# Mutating a nanobody against phosphoribosylpyrophosphate synthetase

The starting design was a 120-residue nanobody directed at phosphoribosylpyrophosphate synthetase from Saprospirales, or possibly one domain of it. All structures and binding outcomes described here came from computation, and none was measured.

Target sequence: MKLSKYRTMVDALNKLSQKGYKNGFKLRDKFLESLGSGKKYRPEDLCIVEYHRFEGETNPSDMSVVFALRSKNGEKGTVVSSYGTYANMSLISFLDKVKIQDRTAVAGK

Starting nanobody: QVQLQESGGGLVQPGGSLRLSCAASGSSFRIVTAGWYRQAPGKQREQVATIDSKGKTTYADSVKGRFTISRDNAKNTVYLQMNSLKPEDTAVYYCNALTVDSDGFKTLSWGQGTQVTVSS

Co-folded model of the target and the binder:
Amino acid sequence: MKLSKYRTMVDALNKLSQKGYKNGFKLRDKFLESLGSGKKYRPEDLCIVEYHRFEGETNPSDMSVVFALRSKNGEKGTVVSSYGTYANMSLISFLDKVKIQDRTAVAGK
Amino acid sequence: QVQLQESGGGLVQPGGSLRLSCAASGSSFRIVTAGWYRQAPGKQREQVATIDSKGKTTYADSVKGRFTISRDNAKNTVYLQMNSLKPEDTAVYYCNALTVDSDGFKTLSWGQGTQVTVSS
């Protein structure tokens, strides 16, 4: 597991935007939809380039992970997955199927 | 999506005060963390103040004791009270908010910015 080098989630999102990860993604049905392009992706269409874990404000077990994603067609964006009390299990299941790029990234599980 | 609308900027003399407001609108959301940032011409955007869901605040050293961030959760509004304003406070002020919706999705939204000008 890799701890985030960013102090806050907002810091991470701002820096990722500067790296080209400008648009948010949201899970719509079985697809992750880009809020910028409107394109829909299956897990096999994406890879996780990096991820950063942040503990919950009230309860540390209520953590969140910011994922930087790249699609097969070159689109870059981010998605935030929450764990614990506010978890979205469909999003977690989707992201579990997405391959992690072979670099220094370590999952925050 | 959550939209943020800033207001309260303007022209003020040194030593004066302004209160900025940042109203968040959208369906089925709550603000997790909000903040105020500023950018003067030719400079990088800098963090001015943040407030989390429990009301814990942070401030840039340059504004401590003069600026106060607060939030009204019932109105989904974040405020920046700016007192003892100085010419070096002149900048475009932006708010942001990290929000979570009823499905657990977190997104970061920014306002359009409001100009604050402090000059004699």

Numbering runs sequentially along each chain, without an antibody scheme. The nanobody sat on the target mainly through its CDR3 loop. Its Leu98 and Leu108, with framework Trp110, lay against a target helix bearing Met9, Val10, Leu13 and Asn14. Its Phe105 and Lys106 rested on neighboring strands, while its Asp101 formed a salt bridge with target Lys26 and its Asp103 made a backbone hydrogen bond to target Asn88. In CDR2, Asp52 sat near the like charge of target Glu57.

Each design was compared with the reference, the best design up to that point. Mutated positions always belong to the nanobody.

## Leu108→Arg

Leu108, in CDR3, lay against Leu13 on the target helix. With arginine there, the nanobody was less likely to bind, by the model, and the starting design remained the reference. No reliable pose emerged, so the new contacts were unknown. Trading a hydrophobic contact for a charged group was a plausible cost.

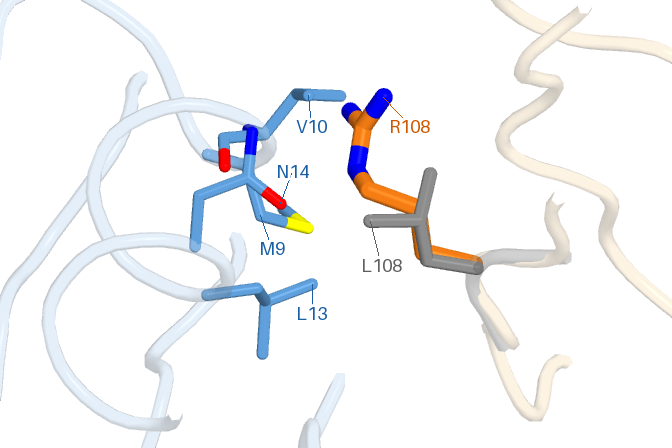
Leu108→Arg, laid onto the earlier pose near target Val10, Leu13 and Asn14, with the old side chain in gray, the new one in orange and target residues in blue. In every panel, a dashed line is a polar contact in that particular model; the description keeps to bonds found in a majority of the models.

## Phe105→Trp + Leu108→Val

Phe105 nestled among target Lys26, Leu27, Asn88 and Leu91, while Leu108 touched target Leu13. The pair was computed to be unfavorable and was dropped. The model could not place this nanobody with confidence. Tryptophan may have been too large or valine too short, but their effects could not be separated.

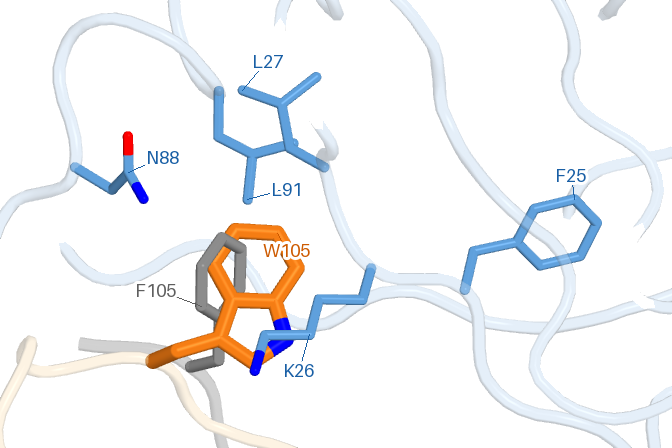
Phe105→Trp, shown with target Lys26, Leu27, Asn88 and Leu91.

## Arg30→Met

Arg30, in CDR1, had no consistent partner on the target. Predicted affinity was essentially unchanged, and the reference stood. Methionine found no regular partner either, which suggested that this position lay outside the working interface.

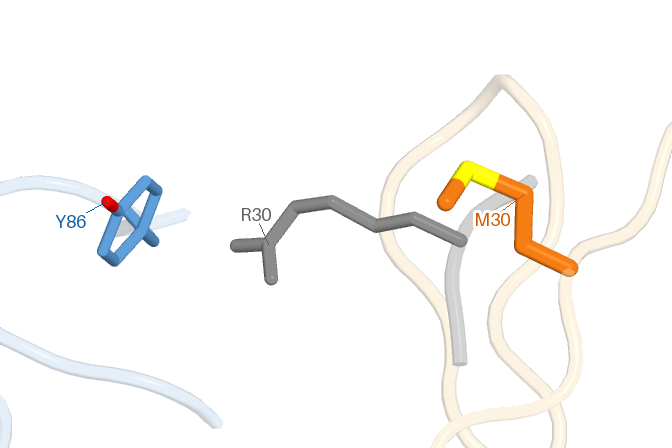
Arg30→Met, shown with target Tyr86.

## Lys106→His

Lys106, in CDR3, rested against Val80 on a target strand. Histidine brought a predicted loss and was not kept. The binding pose became uncertain, leaving no contacts to interpret. A shorter, mostly neutral ring may have been a poor substitute for lysine's flexible chain and positive tip.

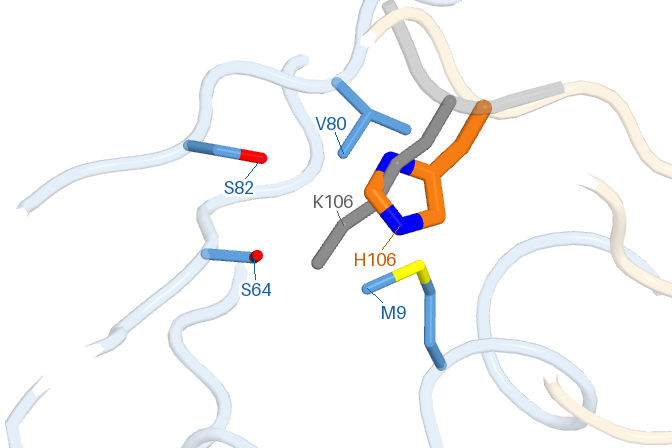
Lys106→His, shown with target Ser64, Val80 and Ser82.

## Leu98→Met + Phe105→Pro

Leu98 covered target Met9 and Val10, and Phe105 occupied the patch around target Leu27 and Leu91. This design was inferior by the score and was set aside. It had no trustworthy pose. Proline offers little reach and restricts the backbone, so it could have distorted CDR3, although the methionine might also have contributed.

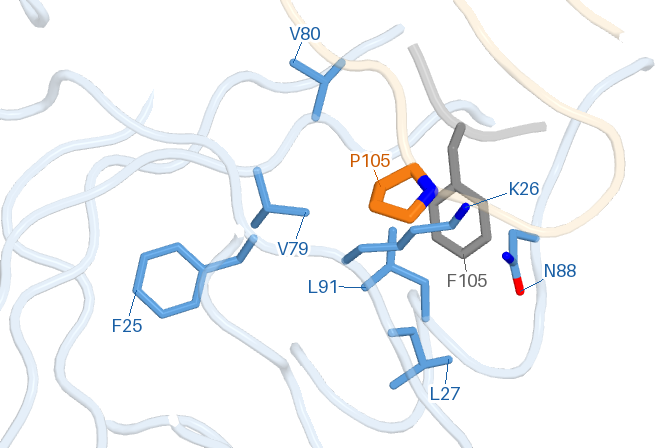
Phe105→Pro, shown with target Lys26, Leu27, Asn88 and Leu91.

## Thr33→Glu + Val100→Arg

Neither Thr33 in CDR1 nor Val100 in CDR3 had a lasting contact with the target. Predicted affinity rose sharply, and this design became the reference.

Glu33 lay against target Thr8 and Met9 and hydrogen-bonded to the backbone of Met9 and Val10. These residues begin a helix, where exposed backbone NH groups suit a negative carboxylate. Arg100 formed a salt bridge with target Glu57 and leaned on target Tyr86. The pose also shifted: nanobody Gln47 gained a hydrogen bond to target Asp11, Ser53 met target Glu57, and Lys106 hydrogen-bonded to target Ser82. Two idle positions had acquired complementary partners, which probably explained the gain, though this design could not divide the credit between them.

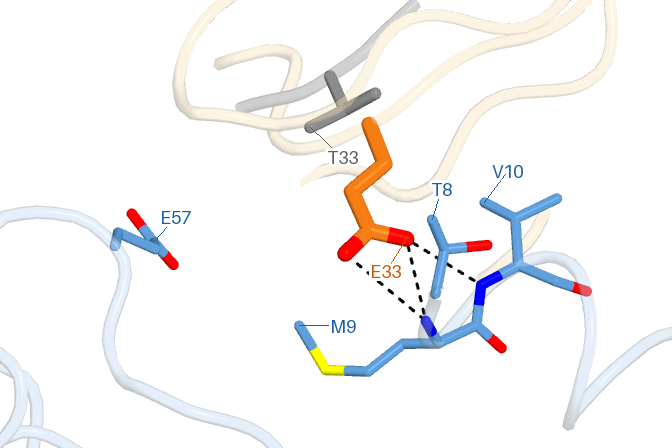
Thr33→Glu, shown with target Thr8, Met9, Val10 and Glu57.

## Ser53→Arg + Asp103→Pro

Ser53, in CDR2, sat against target Glu57, while Asp103 only grazed target Asn88 in this reference. The combination was a predicted loss and went no further.

Arg53 reached target Phe54 and hydrogen-bonded to the backbone of target Glu55, and Pro103 still just brushed Asn88. Nanobody Asp52 and Lys54 picked up contacts with target Thr8 and Glu57, respectively, but Arg100 lost its salt bridge to Glu57. The new contacts may not have made up for that charge pair.

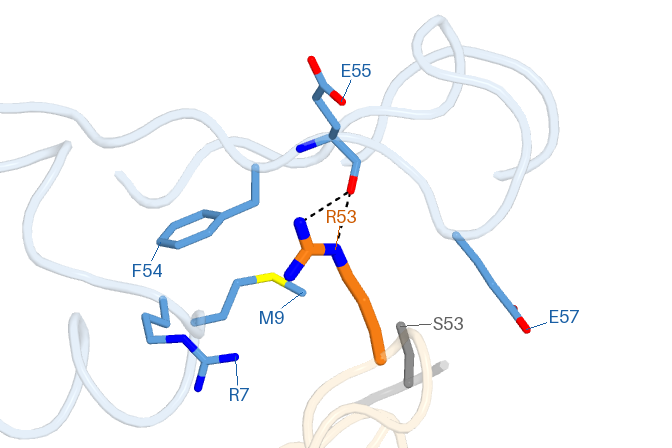
Ser53→Arg, shown with target Phe54, Glu55 and Glu57.

## Asn96→Gln + Leu108→Arg

Asn96, in CDR3, hydrogen-bonded to target Asn14, and Leu108 now touched both Val10 and Leu13 on the target helix. Predicted affinity fell, so the reference was retained.

Gln96 preserved the bond to Asn14. Arg108 stayed against Leu13 and hydrogen-bonded to Asn14 and the backbone of target Lys22, but it left Val10, and nanobody Gln47 lost its bond to target Asp11. Together with the earlier Leu108→Arg result, this suggested that polar bonds were a poor trade for leucine's fit, although a role for Gln96 could not be excluded.

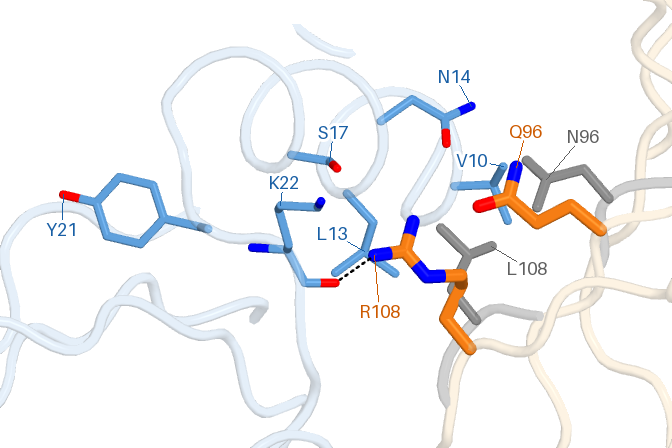
Asn96→Gln + Leu108→Arg, shown with target Val10, Leu13, Asn14 and Lys22.

## Glu33→Asp

Glu33 touched target Thr8 and Met9 and bonded to the backbone of Met9 and Val10. Aspartate was computed to be strongly unfavorable and was rejected.

Asp33 touched all of those residues but kept only the hydrogen bond to Met9. Nanobody Lys56 also ended up near the like charge of target Arg7. Aspartate has the same charge as glutamate and is one methylene shorter, so reach appeared critical for engaging the start of the helix.

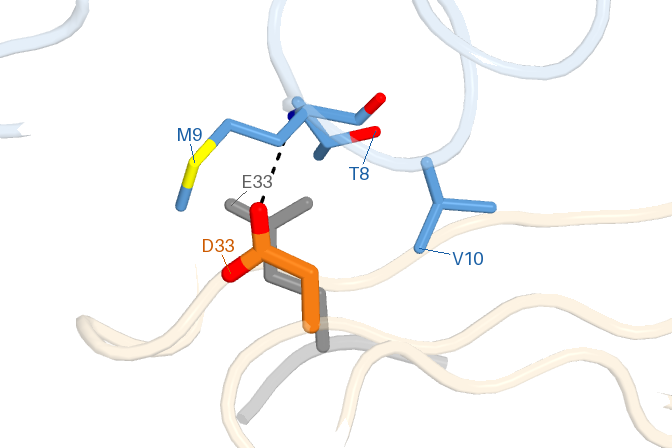
Glu33→Asp, shown with target Thr8, Met9 and Val10.

## Glu33→Arg + Asp103→Trp

Glu33 held the start of the target helix, whereas Asp103 had only a glancing contact with target Asn88. This nanobody was far less likely to bind, by the model, and was discarded. No dependable pose was found. Arginine cannot accept hydrogen bonds from backbone NH groups as glutamate does, making it the likelier cause, but the bulky tryptophan was not tested alone.

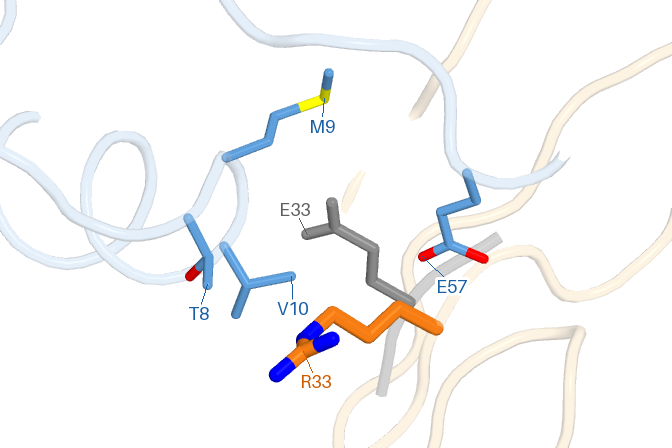
Glu33→Arg, shown with target Thr8, Met9, Val10 and Glu57.

## Val32→Ile + Leu108→Phe

Val32, in CDR1, abutted target Glu57, and Leu108 lay over target Val10 and Leu13. The result was a large predicted loss, leaving the reference in place.

Both new side chains kept the same partners. Nanobody Tyr37 and Trp110 came against target Asn14, while the bond from Gln47 to target Asp11 disappeared. The added bulk may have nudged the framework along the helix, but the contacts did not readily explain so large a drop.

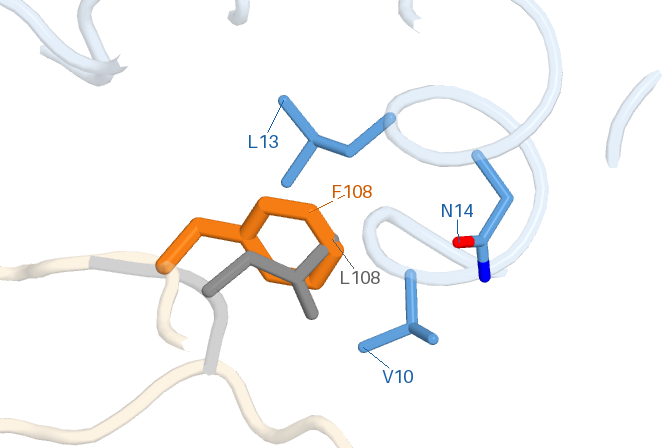
Leu108→Phe, shown with target Val10, Leu13 and Asn14.

## Phe105→Met

Phe105 still sat among target Lys26, Leu27, Asn88 and Leu91. The methionine design was superior by the score and took over as the reference.

Met105 retained Lys26, Leu27 and Leu91 but let go of Asn88. Since no contact was added, the list of partners did not explain the gain. A flexible hydrophobic chain may have fitted this patch more comfortably than a rigid ring, a reading consistent with the earlier designs containing tryptophan or proline here.

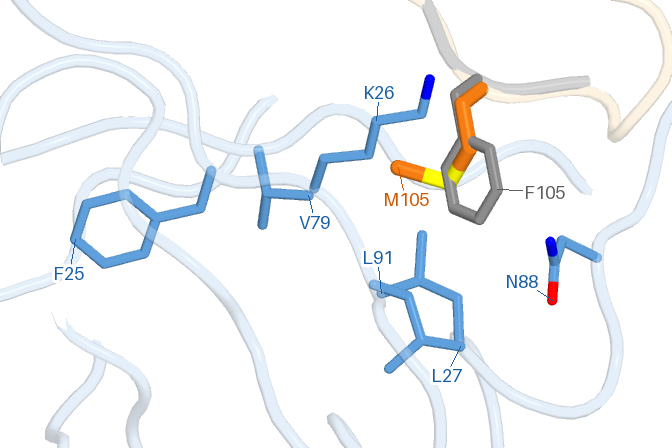
Phe105→Met, shown with target Lys26, Leu27, Asn88 and Leu91.

## Lys54→Gln

Lys54, in CDR2, formed a salt bridge with target Glu55. The mutation was computed to be roughly neutral, and lysine stayed. Gln54 merely skimmed target Gly56 and Glu57. The lost salt bridge apparently contributed little, as is common for charge pairs exposed to water.

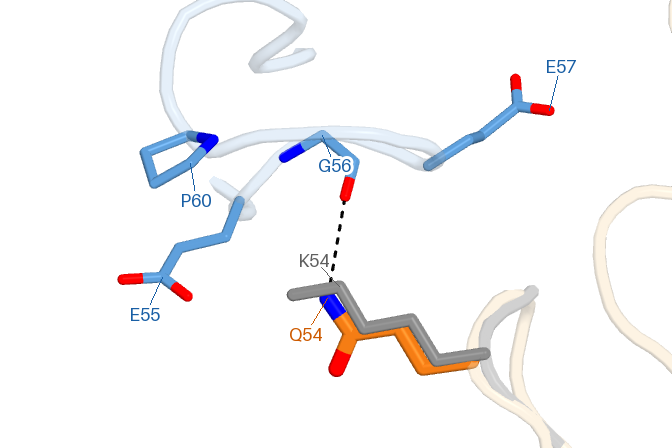
Lys54→Gln, shown with target Glu55, Gly56 and Glu57.

## Arg100→Tyr

Arg100 paired with target Glu57 and rested against target Tyr86. Predicted affinity fell steeply, and arginine was retained.

Tyr100 made only faint contact with target Ser82 and Tyr86. Nanobody Gln47 lost target Asp11, Ser53 lost target Glu57, and Asp103 exchanged a backbone hydrogen bond to target Asn88 for a salt bridge with target Lys26. Unlike the charge pair at position 54, this one seemed to support the surrounding interface, and a neutral ring could not replace it.

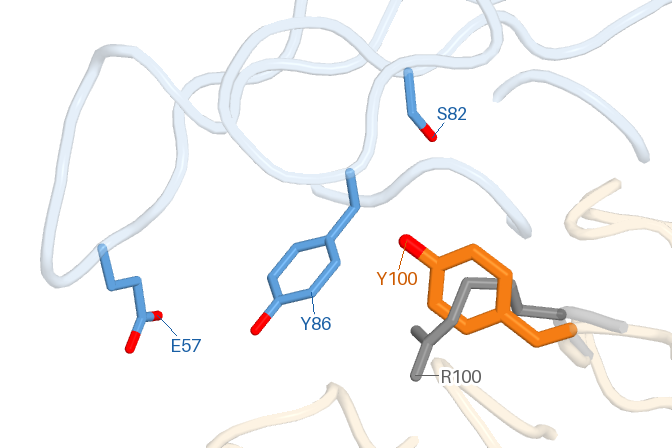
Arg100→Tyr, shown with target Glu57, Ser82 and Tyr86.

## Leu98→Tyr

Leu98 now lay against target Met9. With tyrosine, the design was markedly inferior by the score and was not carried forward. The model settled on no convincing pose. A large ring with a polar tip may simply not have fitted beside the helix.

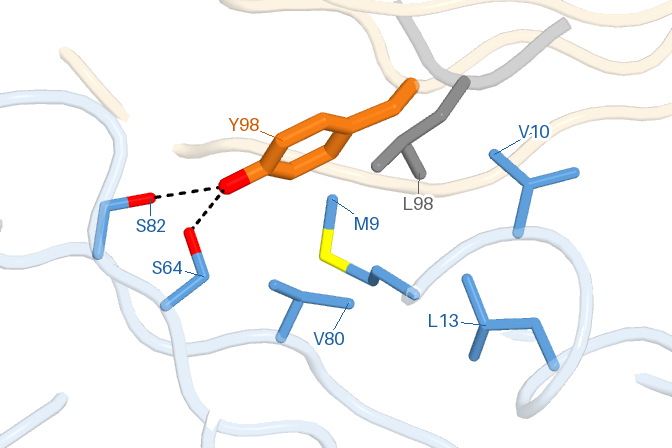
Leu98→Tyr, shown with target Met9, Val10, Leu13 and Val80.

## Leu98→Asn + Asp101→Glu

Leu98 touched target Met9, and Asp101 formed its salt bridge with target Lys26. Together the mutations were computed to be highly unfavorable, and the reference held.

Asn98 stayed beside Met9, but Glu101 had no stable partner. Nanobody Glu33 moved from Met9 toward target Val10, and Tyr37 engaged the Val10 backbone and target Asn14. Meanwhile, Gln47 and Asn96 lost their bonds to target Asp11 and Asn14. Either a polar group at a hydrophobic site or the broken salt bridge could have unsettled the interface.

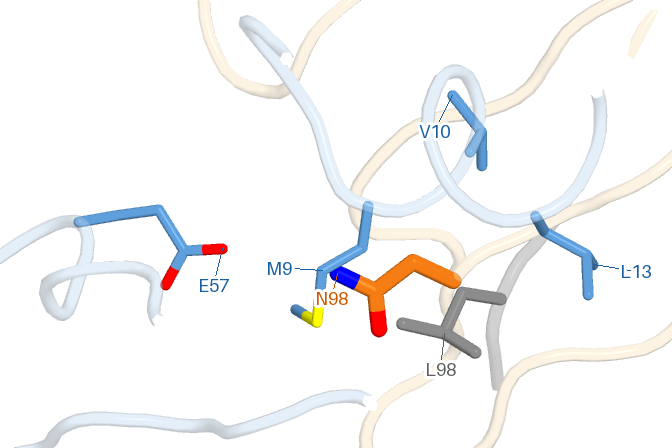
Leu98→Asn, shown with target Met9, Val10 and Leu13.

## Gly104→Arg

Gly104, in CDR3, came only lightly against target Tyr86. Arginine gave a predicted gain, and this design became the reference.

Arg104 lay along Tyr86 and hydrogen-bonded to the backbone of target Thr85 and Ala87. Its long chain could cover the aromatic ring while its tip donated bonds to the loop's carbonyls, probably making use of a surface that glycine could not reach.

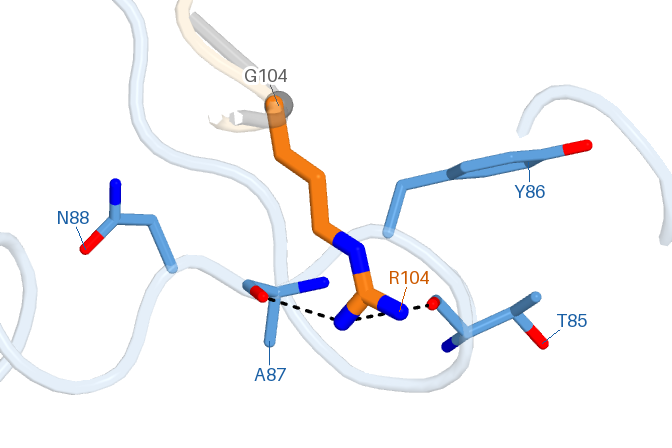
Gly104→Arg, shown with target Thr85, Tyr86, Ala87 and Asn88.

## The final design

The best design carried Thr33→Glu + Val100→Arg + Gly104→Arg + Phe105→Met. It was far more likely to bind than the start, by the model, and its interface was predicted with confidence.

Final nanobody: QVQLQESGGGLVQPGGSLRLSCAASGSSFRIVEAGWYRQAPGKQREQVATIDSKGKTTYADSVKGRFTISRDNAKNTVYLQMNSLKPEDTAVYYCNALTRDSDRMKTLSWGQGTQVTVSS

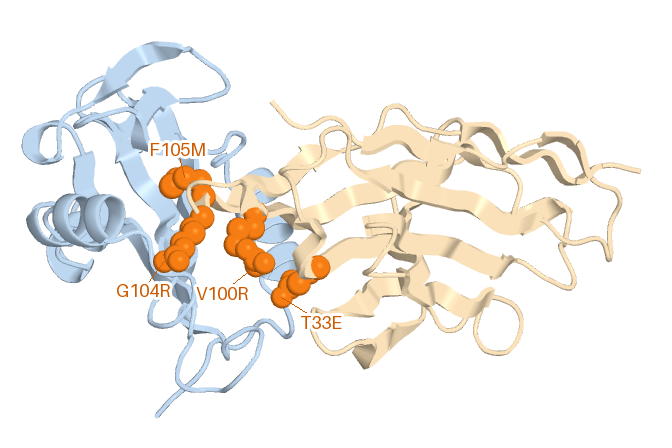
The whole final complex, with the target in pale blue, the nanobody in pale orange and side chains that differ from the start as orange spheres.

## What this target wants from a binder

Along the target helix, the predictions favored glutamate at nanobody position 33, long enough to bond to the backbone of both Met9 and Val10. They also favored leucines at 98 and 108 against target Met9, Val10 and Leu13. Nanobody Gln47 and Asn96 added hydrogen bonds to target Asp11 and Asn14, and the Gln47 bond was missing from several designs with predicted losses.

Across the target's loops and strands, the predictions favored long, positive side chains: Arg100 toward target Glu57 and Tyr86, Arg104 along the Thr85–Ala87 loop, and Lys106, which finally paired with Glu57 while contacting target Ser64, Val80 and Ser82. Flexible, hydrophobic Met105 suited the patch around target Leu27 and Leu91, with nanobody Asp101 holding target Lys26 nearby.

The predictions argued against shortening Glu33, replacing Arg100 with tyrosine or Lys106 with histidine, and putting aromatic or polar residues at 98 or 108, although some of that last evidence came from paired mutations. Positions 30 and 54 each tolerated the substitution tried and appeared to carry little of the interface.